User: A methionine sits on a helix of the target, beside a loop of small residues and proline. How does the binder meet this site?

Expert: The target is an antibiotic biosynthesis monooxygenase from an Anaerolineales bacterium, and the binder is a nanobody that reaches it mainly through its CDR loops. All structures and outcomes here are computed predictions, and none is measured.

User: These are the sequences, numbered sequentially without an antibody scheme.

Target: MKNKHGGNVSATTIKRIGTMTAQPDKGDELAAFAREIIMPALQMAEGCLSCELLRSQSDPNTIMIIEHWTSEAHHQASVKHIRPEDIQRVMGLLAGAPAGDYYHSLTLFQADHAE

Starting binder: QVQLVESGGGLVQAGDSLRLSCAASGRTPNFYADGWFRQALGKEREFVAVIFNIMFYTYYTDSVKGRFTISRDNAKNTVYLQMNSLKPEDTAVYYCARAVNVANPDDPSESDYEYWGQGTQVTVSS

In silico complex, binder last:
């Protein structure tokens, strides 16, 4: 687990889970965009506690970003680290509307060992 | 299927502020953007502001830049338009709308929006 924040800024930190699906043949470009543009912007953003970029095994055109934020407002403010031309570029890669929602953690289990 | 309901309109004087709300109900987990449009009497409906679902990018028509701010509260499933330094030319019926199939960040078109509220009147007197 990341200890960037100690995990106890408040009892109500929040997760954001977003999913994007690329047009056919643009999955590698979308994944690269997320890795090279989105992830650094989130890493620079105030209140970002952790972030994981995932790619679907069954549909390699689909990525998911699991983010942990101090607050919903911090997540929404993070866009200031993304240029308008980068927004237009990613919109041109997508096959359809992205999905996203916020989640409160109900239960967390952590194992003591990793291999 | 989503239903959009605007509120917060009213009569104010030039220079005043007003905040509009757009409450969304129903299920549209995949969408591109929520936006505000307005229609003054005898004129075509025009774009005001948009907030995107992806990275929450915002864009404003030139006449409102610096005065209006669009924002979203996801816990309440509500989009806001904070309108400061209101002018008589801001008088219009304001509509919120949701785009689920397409949205253009630098050329907003009302034809991109599938869901519309019924509108709320904003009147700015001098």
């Amino acid at each position: 687990m990341k200890n960037k924040h100690g995990g106890n800024v408040s009892a109500t930190t929040i997760k954001r889970i977003g999913t994007m699906t690329a047009q056919p043949d643009k999955g590698d470009e979308l994944a690269a965009f997320a890795r090279e543009i989105i992830m650094p912007a989130l890493q620079m953003a105030e209140g970002c506690l952790s972030c994981e970029l995932l790619r679907s095994q069954s549909d390699p055109n689909t990525i998911m970003i699991i983010e942990h934020w101090t607050s919903e407002a911090h997540h929404q403010a993070s866009v200031k680290h993304i240029r308008p031309e980068d927004i237009q570029r990613v919109m041109g890669l997508l096959a359809g509307a992205p999905a996203g929602d916020y989640y409160h953690s109900l239960t967390l289990f952590q194992a003591d060992h990793a291999e | 299927q989503v239903q959009l309901v605007e509120s917060g309109g009213g009569l104010v004087q030039a220079g005043d502020s007003l905040r509009l709300s757009c409450a969304a109900s129903g299920r549209t987990p995949n969408f591109y953007a929520d936006g505000w449009f307005r229609q003054a009497l005898g004129k075509e409906r025009e774009f005001v502001a948009v907030i995107f679902n992806i990275m929450f990018y915002t864009y404003y028509t030139d006449s409102v830049k610096g005065r209006f701010t669009i924002s979203r509260d996801n816990a309440k499933n509500t989009v806001y338009l904070q309108m400061n330094s209101l002018k008589p030319e801001d008088t219009a019926v304001y509509y919120c709308a949701r785009a689920v199939n397409v949205a253009n960040p630098d050329d907003p078109s009302e034809s991109d929006y599938e869901y519309w509220g019924q509108g709320t009147q904003v009147t700015v007197s001098s």

The first mutation is methionine 55 to phenylalanine in CDR2, where Met55 rests against target Ile38, Val79, Ile82 and Ile87. Is the mutant a predicted gain, loss or neutral?

Expert: A large predicted gain, so it becomes the running best. Phe55 touches the same residues, although binder Asn30 loses its hydrogen bond to target Ala97. Contacts alone don't explain the gain; a rigid ring may fill this hydrophobic patch better than a flexible chain.

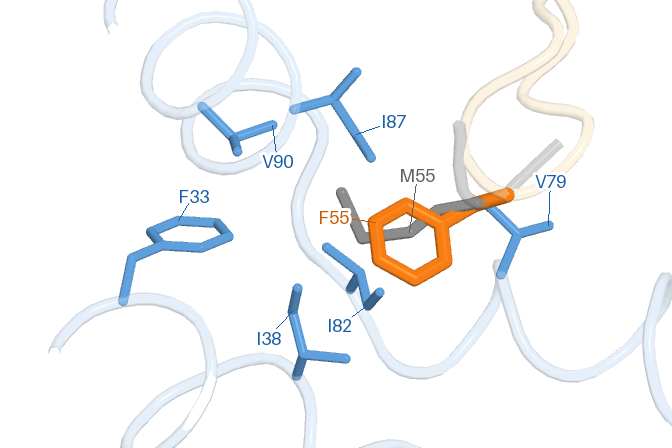
Methionine 55 to phenylalanine near target Ile38, Val79, Ile82 and Ile87, with the old side chain gray, the new orange and the target blue. These views use one predicted model apiece and draw its polar contacts as dashes; the text follows the consensus of the predictions, so the two can differ.

User: Imagine phenylalanine 31 to arginine in CDR1, with asparagine 104 to glutamine and aspartate 106 to histidine in CDR3. Phe31 grazes target Ala97 and Pro98, Asn104 grazes Gln88, and Asp106 grazes Pro84 and Gln88. How would affinity compare?

Expert: Predicted affinity is far lower. His106 hydrogen-bonds to target Gln88, but Gln104 makes no lasting contact and binder Tyr32 loses its bond to target Gly96. No single mutation can be blamed.

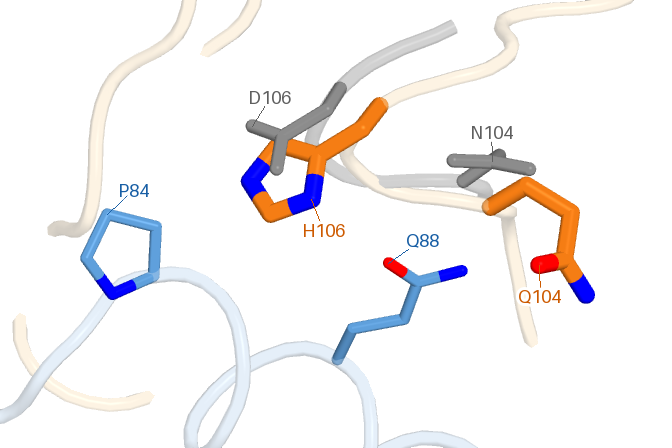
Aspartate 106 to histidine and asparagine 104 to glutamine, with target Pro84 and Gln88.

User: Tyr32 in CDR1 lies against target Met91 and the Gly96 to Pro98 loop, hydrogen-bonding to the Gly96 backbone. Does tyrosine 32 to tryptophan bind more tightly?

Expert: Yes, it is predicted to, and it is carried forward. Trp32 gives up the hydrogen bond but also reaches target Leu94, while binder Asn74 gains a bond to target Asp101. The broader ring probably covers this nonpolar surface better.

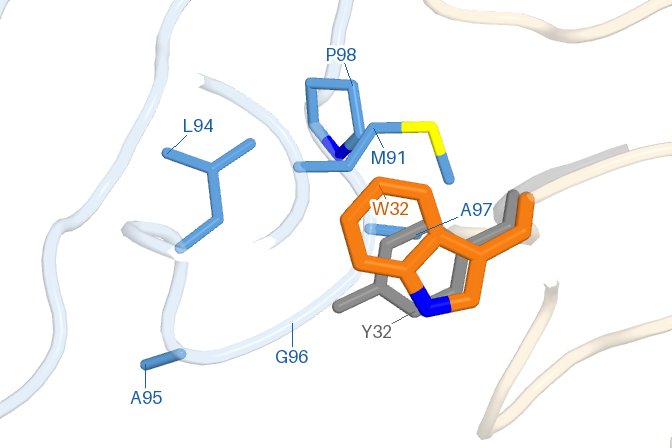
Tyrosine 32 to tryptophan, with target Met91, Leu94 and Gly96 to Pro98.

User: Rank a CDR2 mutant against the running best: phenylalanine 52 to leucine, isoleucine 54 to phenylalanine and phenylalanine 56 to tyrosine. Phe52 touches target Met91; Ile54 touches Met20, Met91 and Pro98; Phe56 touches His75, Gln76 and Tyr102.

Expert: The mutant appears stronger in the prediction, and all three mutations are kept. Leu52 holds target Met91, and Tyr56 holds His75 and Gln76. Phe54 lies over target Gly18, Met20 and Pro98 to Gly100, with a backbone hydrogen bond to Arg16, while binder Phe55 shifts toward target Val90. Glycines leave room for a flat ring, which may help, but the credit cannot be divided.

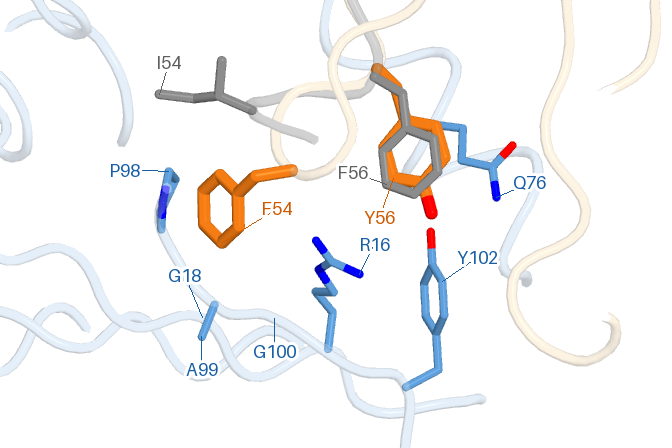
Isoleucine 54 to phenylalanine and phenylalanine 56 to tyrosine, with target Arg16, Gly18, Gln76 and Gly100.

User: Estimate the effect of asparagine 30 to valine, tryptophan 32 to tyrosine and tyrosine 56 to asparagine. Asn30 in CDR1 hydrogen-bonds to the target's Ala97 backbone, Trp32 covers Met91 and the neighboring loop, and Tyr56 meets His75 and Gln76.

Expert: They likely impair binding severely. The mutant has no reliably predicted placement, so its contacts cannot be read. Valine's side chain cannot hydrogen-bond and both rings shrink or disappear, which may weaken several anchors together.

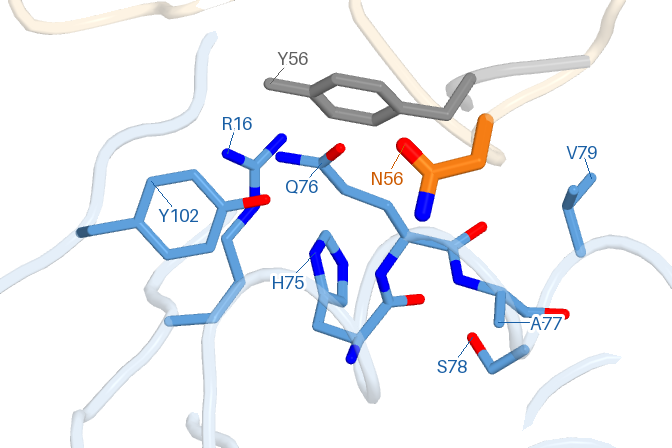
Tyrosine 56 to asparagine, overlaid on the running best's pose, with target His75 and Gln76.

User: Does tyrosine 56 to methionine alone, at that contact with target His75 and Gln76, gain or lose affinity?

Expert: It loses predicted affinity. Met56 touches the same residues, but binder Phe54 loses its backbone bond to target Arg16. Tyrosine's ring may help hold CDR2 in position.

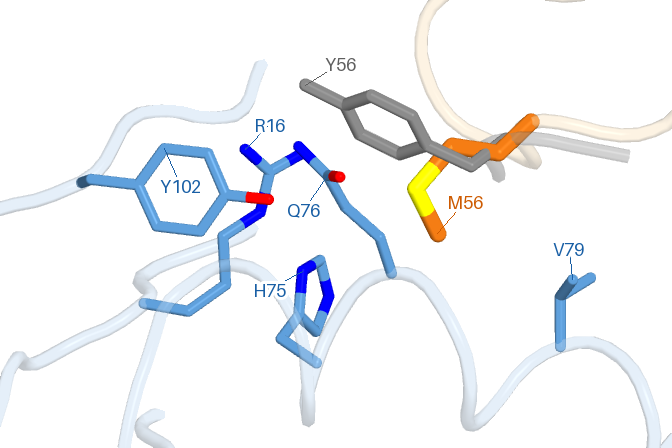
Tyrosine 56 to methionine, with target Arg16, His75 and Gln76.

User: Val100 in CDR3 only brushes target Ala97. Is valine 100 to tryptophan a gain, loss or neutral?

Expert: A predicted loss. Trp100 finds no stable target contact, and although binder Asn104 gains a bond to target Gln88, binder Leu52 leaves target Met91. The bulk may disturb the binder's own loops.

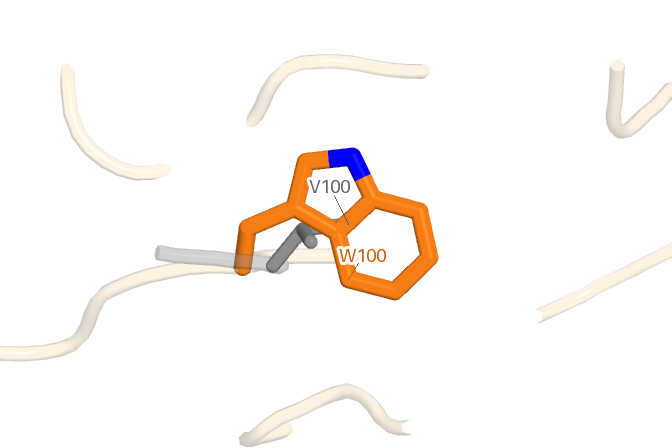
Valine 100 to tryptophan, with no target residue near enough to draw.

User: Suppose we combine asparagine 30 to histidine, phenylalanine 54 to tryptophan and tyrosine 56 to arginine. Asn30 bonds to target Ala97, Phe54 covers the strands at Gly18 and Gly100, and Tyr56 meets His75 and Gln76. How would affinity compare?

Expert: It is predicted to be much lower, and no dependable pose emerges. Crowding, or a positive charge near target Arg16, could contribute, but the causes are inseparable.

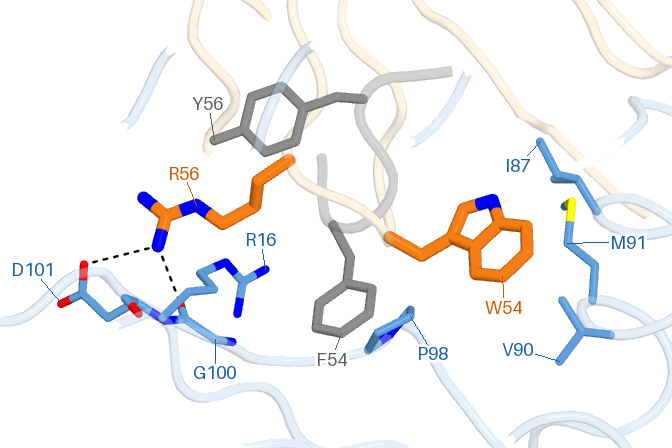
Phenylalanine 54 to tryptophan and tyrosine 56 to arginine, with target Arg16, Met91, Pro98 and Gly100.

User: Does a mutant with phenylalanine 54 to leucine, tyrosine 56 to tryptophan and tyrosine 57 to valine bind more tightly? Phe54 and Tyr56 sit as before, and Tyr57 leans on target Pro84 and Ile87.

Expert: No, predicted binding is far weaker. Leu54 touches only target Met91 and Pro98, without the Arg16 bond. Trp56 bonds to target Tyr102 but leaves His75, and Val57 misses Pro84. Together they seem to pull CDR2 off the strands.

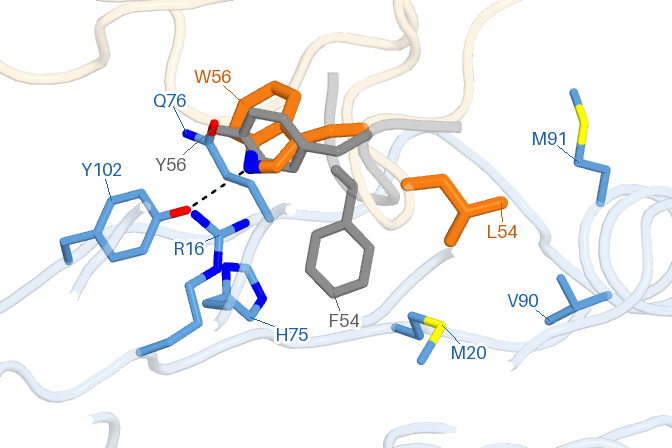
Phenylalanine 54 to leucine and tyrosine 56 to tryptophan, with target Arg16, Met20, Gln76 and Tyr102.

User: Rank phenylalanine 55 to leucine, alanine 103 to proline and proline 105 to alanine against the running best. Phe55 now contacts target Met20, Ile87 and Val90; in CDR3, Ala103 skims target Met91 and Pro105 rests on it.

Expert: The running best is predicted to be much stronger. Pro103 and Ala105 both touch target Met91, but Leu55 retains only Ile87. Leucine may underfill the patch, though moving the proline could also reshape CDR3.

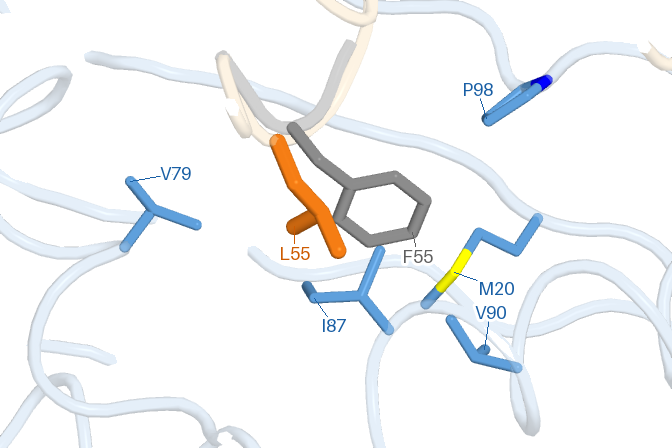
Phenylalanine 55 to leucine, with target Met20, Ile87 and Val90.

User: Leu52 sits against target Met91. Does leucine 52 to glycine improve, impair or maintain binding?

Expert: It likely impairs it greatly. Gly52 has no steady target contact, and binder Tyr57 slips off target Pro84. Removing the side chain probably leaves a cavity and loosens CDR2.

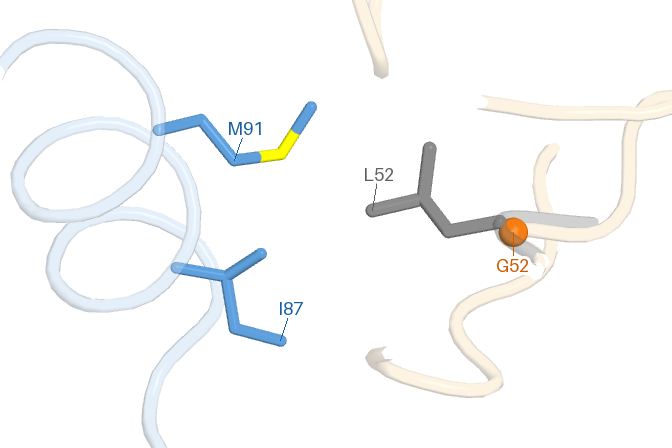
Leucine 52 to glycine, with target Ile87 and Met91.

User: Does tyrosine 56 to asparagine by itself, beside target His75 and Gln76, lose or gain affinity?

Expert: It loses a great deal of predicted affinity. Asn56 reaches only Gln76, binder Phe54 loses its bond to target Arg16, and binder Phe55 leaves target Met20. As with methionine, removing the ring seems to unsettle the neighbors. This mutation could account for much of the earlier loss in the mutant with Val30 and Tyr32.

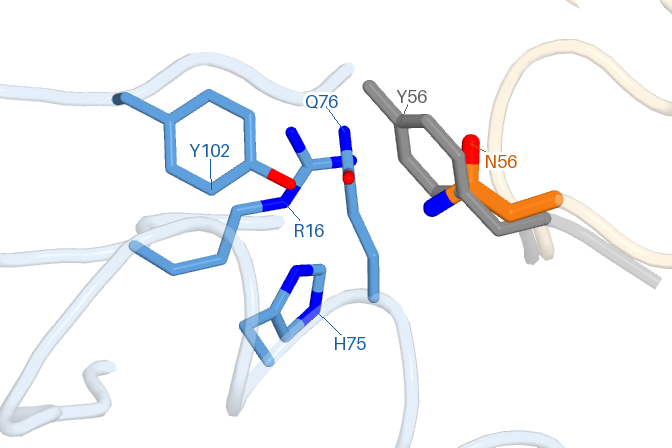
Tyrosine 56 to asparagine, with target Arg16, His75, Gln76 and Tyr102.

User: Label phenylalanine 54 to tryptophan, tyrosine 56 to arginine and proline 105 to leucine as gain, loss or neutral. The old residues touch the target's strands, His75 and Gln76, and Met91, respectively.

Expert: A large predicted loss. Trp54 keeps the bond to target Arg16 but leaves Met20 and Ala99, Arg56 touches only Gln76, and Leu105 stays on Met91. Both mutants pairing Trp54 with Arg56 fare badly, which casts suspicion on the pair without isolating either.

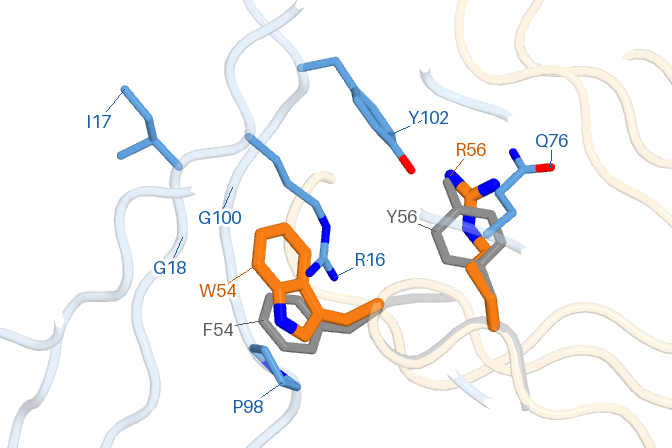
Phenylalanine 54 to tryptophan and tyrosine 56 to arginine, with target Arg16, Gly18, Gln76 and Gly100.

User: Imagine only phenylalanine 54 to tyrosine, where the ring covers target Gly18, Met20 and Pro98 to Gly100. How would affinity compare?

Expert: Predicted affinity is roughly unchanged, and Phe54 stays. Tyr54 preserves those contacts and the bond to target Arg16, so the hydroxyl seems tolerated without adding anything.

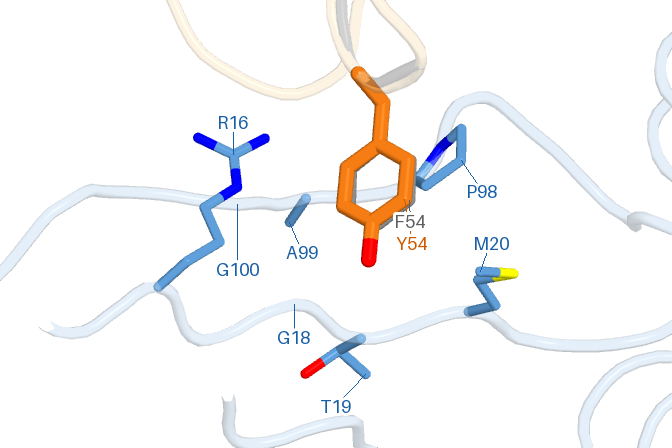
Phenylalanine 54 to tyrosine, with target Arg16, Gly18, Met20 and Pro98 to Gly100.

User: Phe31 makes only glancing contact with target Ala97. Does phenylalanine 31 to methionine bind more tightly?

Expert: No, predicted binding is weaker. Met31 is just as peripheral. CDR3 gains contacts with target Met91, but binder Trp32, Leu52 and Phe55 lose target Gly96, Met91 and Met20, respectively. Phe31 may support the loops from within.

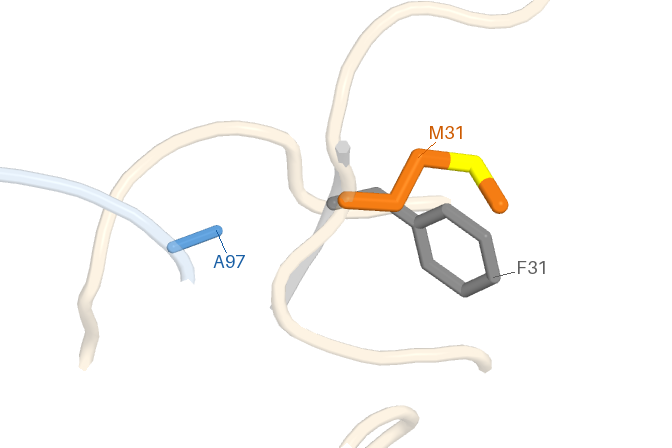
Phenylalanine 31 to methionine, with target Ala97.

User: Asp107 in CDR3 has no persistent target contact. Which binds more strongly, aspartate 107 to threonine or the running best?

Expert: Neither; the predictions look equivalent, and Asp107 stays. Thr107 also remains clear of the target, so the charge here probably matters little.

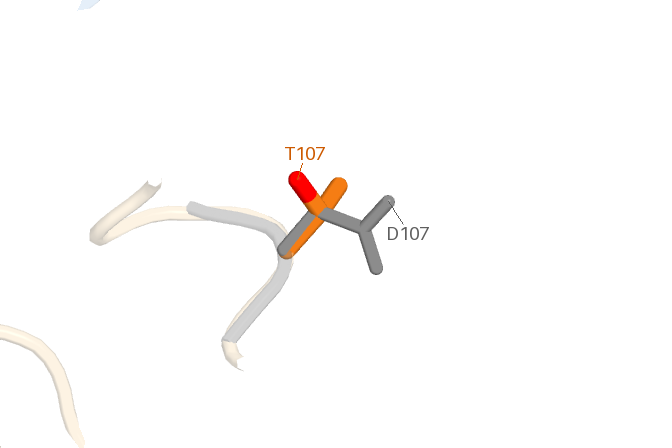
Aspartate 107 to threonine, with no target residue near enough to draw.

User: Which design is best overall, and what does this target want?

Expert: The best carries Trp32, Leu52, Phe54, Phe55 and Tyr56. It has a confidently modelled interface and is predicted to bind far better than the start.

Final binder: QVQLVESGGGLVQAGDSLRLSCAASGRTPNFWADGWFRQALGKEREFVAVILNFFYYTYYTDSVKGRFTISRDNAKNTVYLQMNSLKPEDTAVYYCARAVNVANPDDPSESDYEYWGQGTQVTVSS

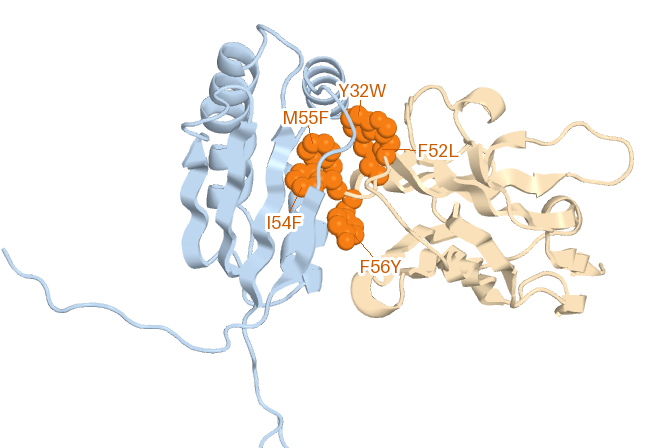
The whole final complex, with the target pale blue, the binder pale orange and the changed side chains as orange spheres.

The predictions favor a largely hydrophobic interface built from CDR2 and binder position 32. They favor tryptophan at 32 over target Met91 and its neighboring loop, and a hydrophobic side chain such as leucine at 52 against Met91. Position 54 suits phenylalanine or tyrosine across the target's strand glycines, 55 suits phenylalanine against Met20, Ile87 and Val90, and 56 suits tyrosine beside His75 and Gln76. Binder Tyr57 and Pro105 add packing, and Asn30, Asn74 and Asp106 add hydrogen bonds, though none is varied alone.

The predictions disfavor glycine at 52, methionine or asparagine at 56, tryptophan at 100 and methionine at 31, and, less certainly, Trp54 paired with Arg56. A new hydrogen bond elsewhere does not appear to make up for disturbing the central packing.